The starting design was a 69-residue helical minibinder directed at a DUF4939 domain-containing protein from Salvator merianae, possibly a single domain of it.

Target: MRGCPEHAAGDHHPPMTSQEKPTPKLLLLPEKFDGSRDQLPAFLAQAQLYMQLRPEDFPSDHVKVAFLIGHLTGPAAKWAMPYLLQPSPLLANLNGFMQAMRETWGDPVQAETANRQVR

Starting design: PSRERLKDAAMEALELANRYADEPLDIDAFKAEVERKADELAERFSEEEVRRFREYMILIGEVAILPAQ

All structures and effects described here were predicted computationally and may not reflect real binding.

The binder met a largely helical surface through its first and third helices. In helix 1, Leu6, Lys7, Ala10, Met11 and Leu14 covered target Ala77, Lys78, Met81, Pro82 and Leu85, while Asn18 reached a target loop. In helix 3, Leu59, Ile60 and Val63 rested against target His62, Ala66, Phe67 and Ile69, flanked by binder Arg52, Tyr56 and Pro67. Each mutant was made from, and compared with, the best design so far, called the working design.

## Mutant 1

Leu59Pro/Ala68Gly was predicted to be harmful. Binder Leu59 had lain against target His62 and Ala66, and Ala68 had grazed target Leu29; the mutant had no reliable binding pose. Proline and glycine both tend to destabilize helices, so either could have weakened helix 3.

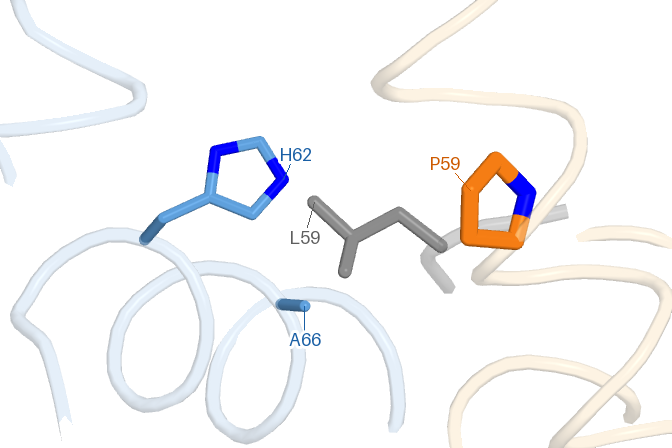
Leu59Pro beside target His62 and Ala66, with the old side chain gray, the new one orange and target residues blue. The close-ups each come from a single predicted structure, whose polar contacts are dashed; the discussion ignores those that don't recur across predictions.

## Mutant 2

Predicted affinity was lower for Asp22Tyr/Ile60Trp, which could not be placed with confidence. Binder Asp22 had only skimmed target Lys32, whereas Ile60 had fitted against target Ala66 and Ile69. Tryptophan may have been too bulky there, although Asp22Tyr could have contributed.

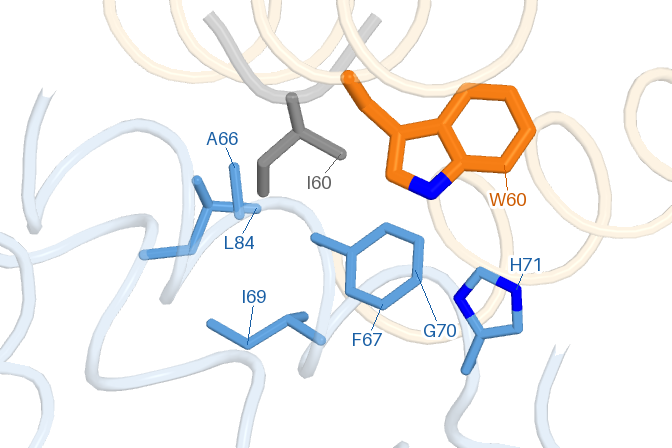
Ile60Trp among target Ala66, Ile69, Gly70 and Leu84.

## Mutant 3

Val63Ala was predicted to be damaging. The binder's valine had contacted target Ala66 and Phe67, and no dependable pose remained once it was shortened. This interface may have been unable to spare even a little nonpolar contact.

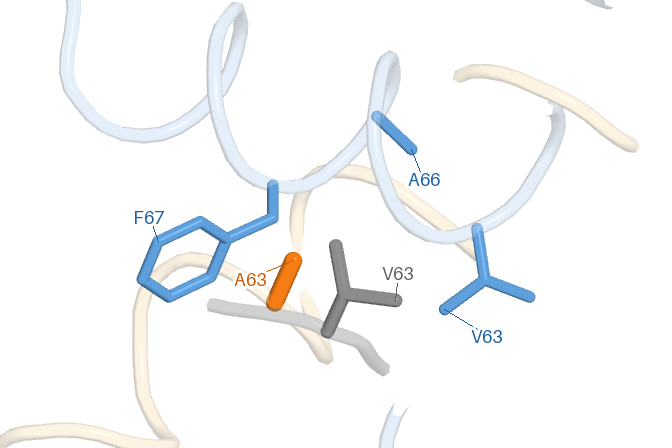
Binder Val63Ala near target Val63, Ala66 and Phe67.

## Mutant 4

Met11Gln/Leu59Phe was expected to be a weaker binder, and its placement was uncertain. Binder Met11 had spanned target Ala77, Lys78 and Met81, a greasy surface that probably suits glutamine poorly. Phenylalanine might also have crowded target His62 and Ala66, where Leu59 had sat.

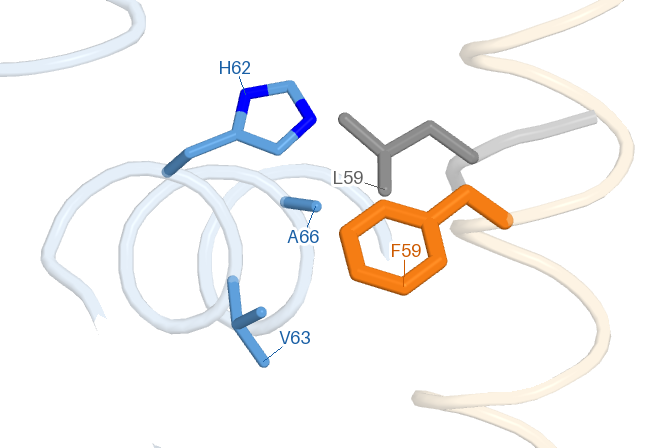
Leu59Phe facing target His62, Val63 and Ala66.

## Mutant 5

Asn18Gln/Tyr56Ser was predicted to be highly advantageous and became the working design. Binder Asn18 had touched target Lys32 and hydrogen-bonded to the backbone of target Leu72. Glutamine, one methylene longer, kept both interactions and added a bond to the target Gly70 backbone. Binder Tyr56 had leaned on target Leu84 and Leu91; serine kept only Leu84 but also hydrogen-bonded to its backbone.

Binder Leu14 moved from target Ala77 to Gly70, and binder Arg52 gained target Leu84 and Leu85. The new backbone bonds plausibly fixed both helices in place, but neither mutation was tested alone.

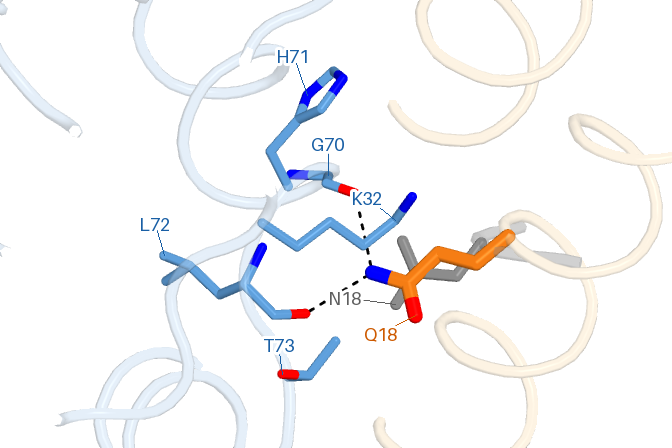
Asn18Gln beside target Lys32, Gly70 and Leu72.

## Mutant 6

Predicted affinity was much lower for Met11Tyr/Glu23Pro. Of the target residues that binder Met11 had covered, Ala77, Lys78 and Met81, tyrosine retained only Lys78, and binder Leu14 shifted from target Gly70 to Met81. A rigid ring may follow this surface less well than methionine. Binder position 23 made no lasting contact either way, but proline could have disturbed helix 1.

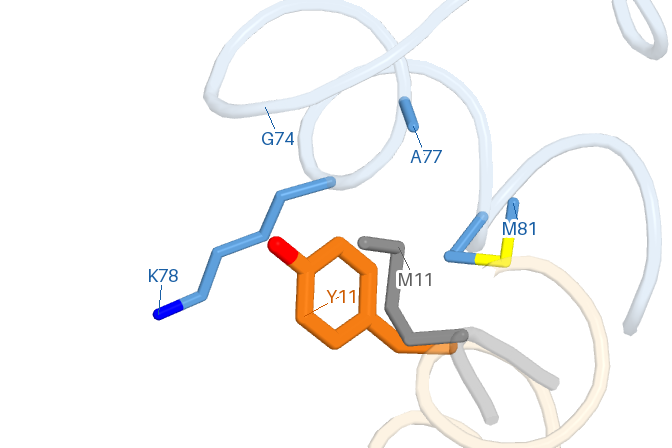
Met11Tyr with target Ala77, Lys78 and Met81.

## Mutant 7

Leu14His/Phe53Arg was predicted to be very harmful and gave no credible pose. Binder Leu14 had rested on target Gly70, and Phe53 on target Leu85. Both replacements brought polar groups to nonpolar contacts, where shedding water was probably costly.

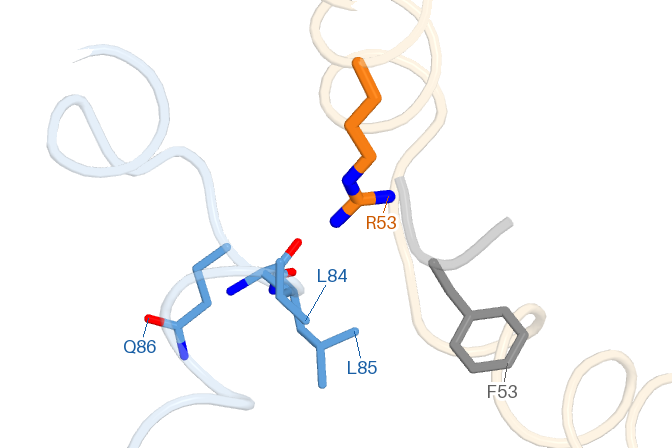
Phe53Arg, laid onto the earlier design's pose, near target Leu84, Leu85 and Gln86.

## Mutant 8

Leu14Asn/Phe53Leu was expected to be a far weaker binder. With no trustworthy pose, neither the contact of binder position 14 with target Gly70 nor that of position 53 with target Leu85 could be confirmed. Leucine kept position 53 hydrophobic, which cast suspicion on the polar asparagine, though losing the aromatic ring could also have mattered.

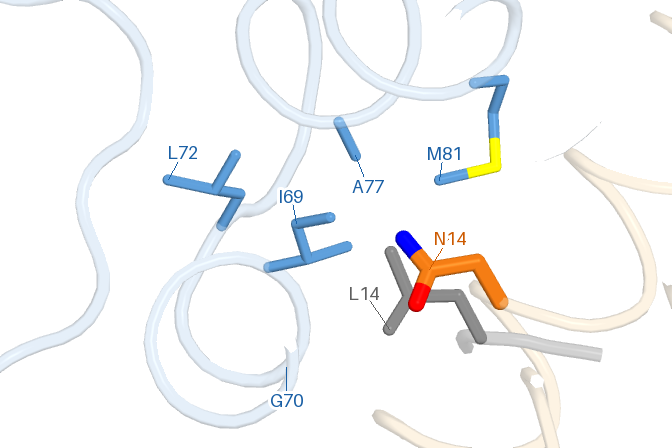
Leu14Asn among target Ile69, Gly70, Ala77 and Met81.

## Mutant 9

Met11Ala alone was predicted to be severely damaging. Alanine held none of the methionine's contacts with target Ala77, Lys78 and Met81. Binder Ala10 also lost target Leu85, and binder Leu14 slipped from target Gly70 to Ala77; a new contact between the Val63 residues of the two chains did not compensate. The long, flexible methionine appeared to anchor helix 1.

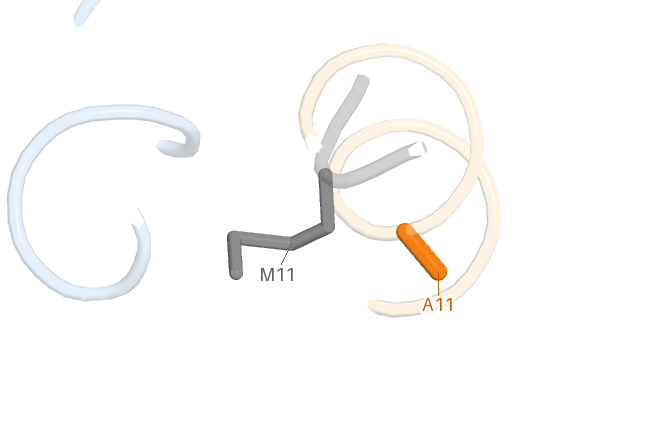
Met11Ala, with the old binder laid onto the new pose and no target residue close enough to draw.

## Mutant 10

For Met57Asp/Leu59Glu, predicted affinity was far lower and the binding mode was unresolved. In helix 3, Met57 had brushed target Leu84, and Leu59 had covered target His62 and Ala66. Burying carboxylates against this mostly nonpolar surface was probably unfavorable.

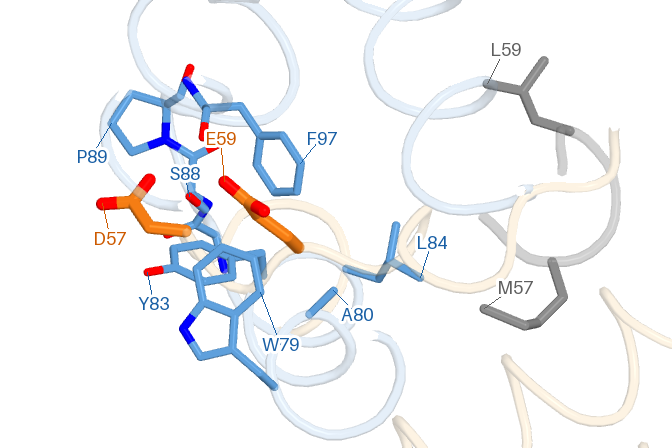
Met57Asp/Leu59Glu, laid onto the earlier design's pose, with target Trp79, Tyr83 and Leu84 among the residues drawn.

## Mutant 11

Lys7Gln/Phe53Pro was predicted to be strongly harmful, leaving no convincing pose. Binder Lys7 had made only glancing contact with target Lys78, Met81 and Leu85. Proline seemed the likelier cause, since it removed the ring lying against target Leu85 and could have kinked helix 3.

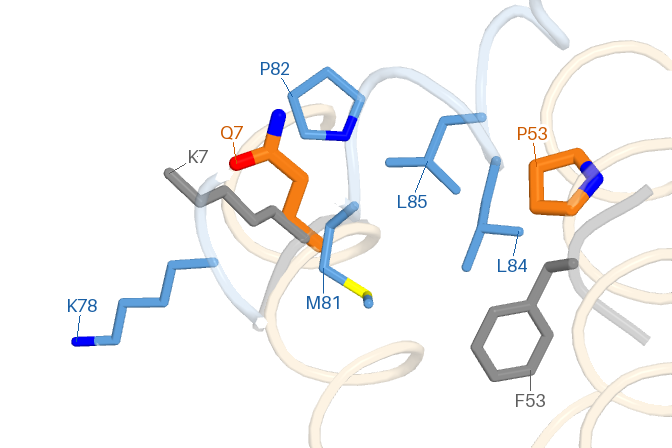
Lys7Gln/Phe53Pro near target Lys78, Met81, Leu84 and Leu85.

## Mutant 12

Leu14Phe/Asp22Ala was expected to be a much weaker binder. Phenylalanine exchanged the leucine's contact with target Gly70 for target Ile69, Ala77 and Met81. However, binder Met11 lost target Met81, and binder Gln18 lost target Lys32, suggesting that the ring displaced its neighbors. Binder position 22 had no persistent contact before or after, but its mutation could not be excluded as a cause.

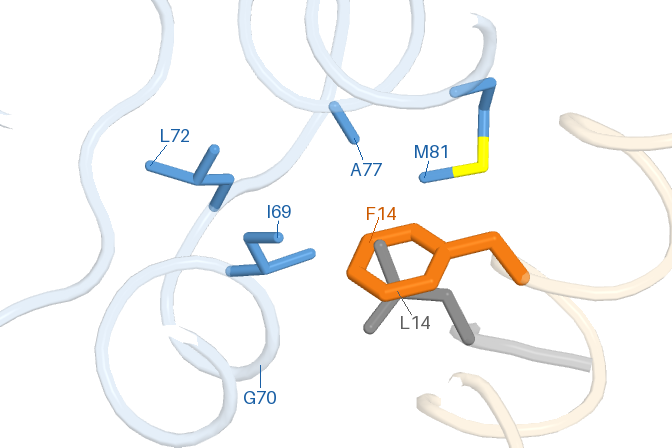
Leu14Phe among target Ile69, Gly70, Ala77 and Met81.

## Mutant 13

Ala68Glu was predicted to be harmful. Near the end of helix 3, the alanine had just reached target Arg54, and the glutamate just reached target Lys25, without a salt bridge. These marginal contacts did not explain the decline.

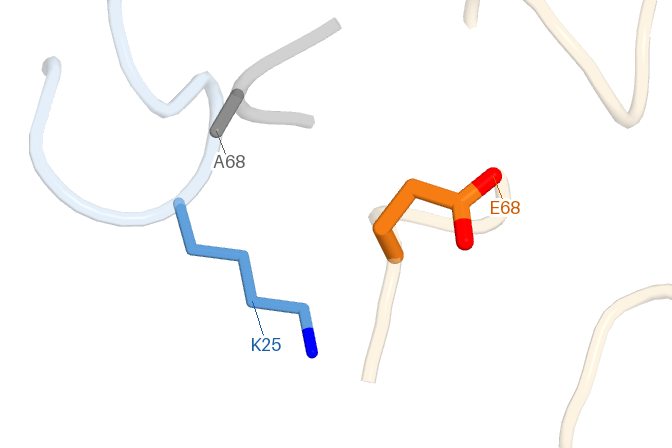
Ala68Glu near target Lys25, with the old binder laid onto the new pose.

## Mutant 14

Lys7Arg was predicted to be harmless but brought no gain, and it was not kept. Arginine settled against target Met81, whereas lysine had lightly touched target Lys78, Met81 and Leu85. The two long, positive side chains seemed interchangeable in this part of helix 1.

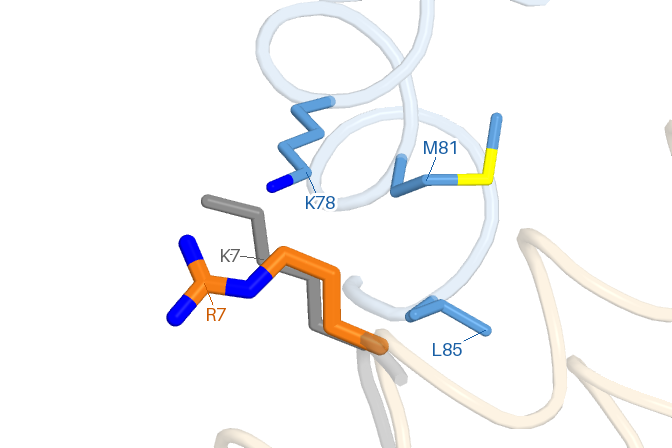
Lys7Arg beside target Lys78, Met81 and Leu85.

## Mutant 15

Glu43Pro/Val63Ala was predicted to be tolerated, with affinity about unchanged, and the working design stayed as it was. Binder position 43, in helix 2, remained clear of the interface. Binder Val63 had contacted target Phe67, and alanine reached both Phe67 and Ala66. Val63Ala had been damaging in mutant 3, so the hydrogen bonds gained since may have made valine dispensable, although Glu43Pro could have played a part.

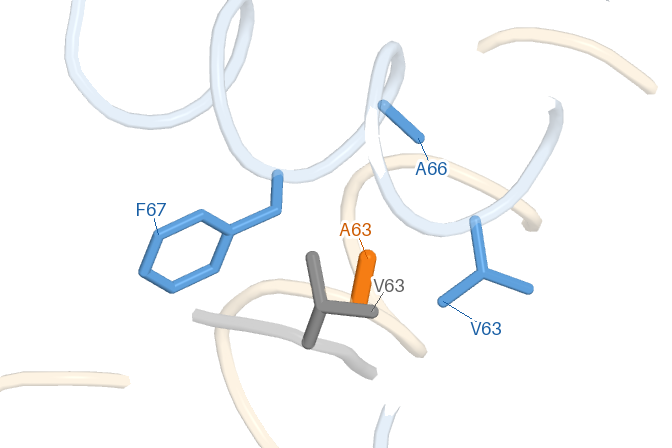
Binder Val63Ala against target Val63, Ala66 and Phe67.

## Mutant 16

Predicted affinity was much higher for Ala10Met/Pro24Gln, which became the working design. Binder Ala10 had touched target Met81 and Leu85, and methionine extended to Leu84 as well, probably filling spare room in this hydrophobic patch. Binder Lys7 gained firmer contact with target Leu85, and binder Asp22 formed a salt bridge with target Lys32. Binder Arg52 gave up side-chain packing with target Leu84 and Gln86, and binder Phe53 left target Leu85.

Position 24, in a binder loop, made no stable contact with either side chain. Replacing its proline could still have repositioned helix 1, so the gain belonged to the pair.

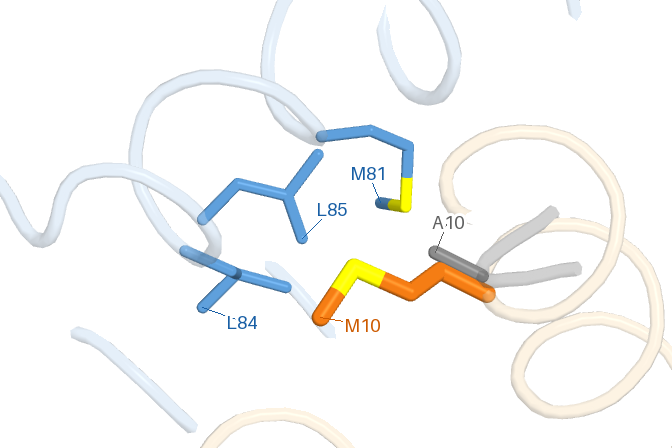
Ala10Met against target Met81, Leu84 and Leu85.

## Mutant 17

Pro67Ala was predicted to be helpful and was carried forward. The binder's proline had lain at the fringe of target Leu29 and Tyr50. Alanine sat against Tyr50 and hydrogen-bonded to it through its own backbone. Binder Ile60 gained target Leu84, while binder Val63 lost target Ala66. Removing the proline ring probably let the end of helix 3 adopt a better fit.

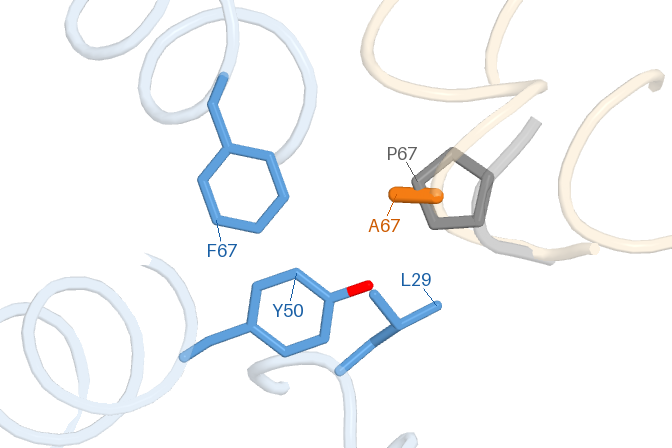
Binder Pro67Ala near target Leu29, Tyr50 and Phe67.

## The final design and the target's preferences

The best design overall was mutant 17, carrying Ala10Met/Asn18Gln/Pro24Gln/Tyr56Ser/Pro67Ala. It was expected to be a far stronger binder than the starting design, and its interface was modelled with confidence.

Final design: PSRERLKDAMMEALELAQRYADEQLDIDAFKAEVERKADELAERFSEEEVRRFRESMILIGEVAILAAQ

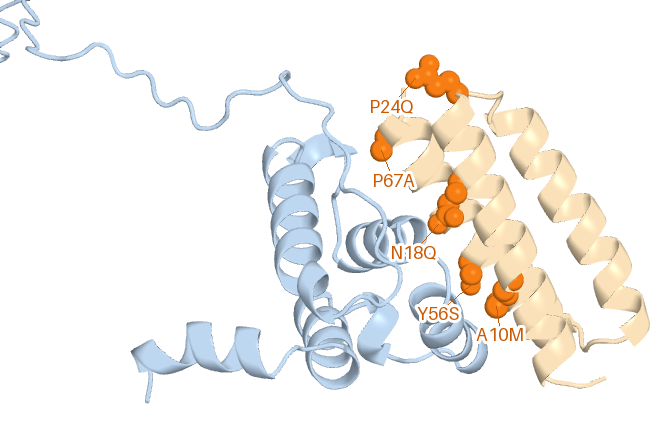
The final complex, with the target pale blue, the binder pale orange and side chains that differ from the start as orange spheres.

The predictions favored flexible hydrophobic side chains in helix 1: methionines at binder positions 10 and 11 over target Ala77 to Leu85, and leucine at 14 against target Gly70. Met11 had the most direct support. In helix 3, they favored keeping aliphatic Leu59 and Ile60 over target Ala66, with valine or, in one background, alanine at 63 beside target Phe67.

Around this core, the best-scoring arrangement used polar contacts. Binder Gln18 bonded to the target backbone at Gly70 and Leu72, binder Arg52 to the backbone at Leu85 and Gln86, and binder Asp22 paired with target Lys32. A small serine at 56 suited target Leu84, and alanine at 67 suited target Tyr50.

The predictions disfavored shortening binder Met11 and placing glutamate at 68. On the weaker evidence of paired mutations, they also disfavored polar or aromatic replacements at binder positions 11, 14 and 59, tryptophan at 60, replacing Phe53, and proline within helix 3.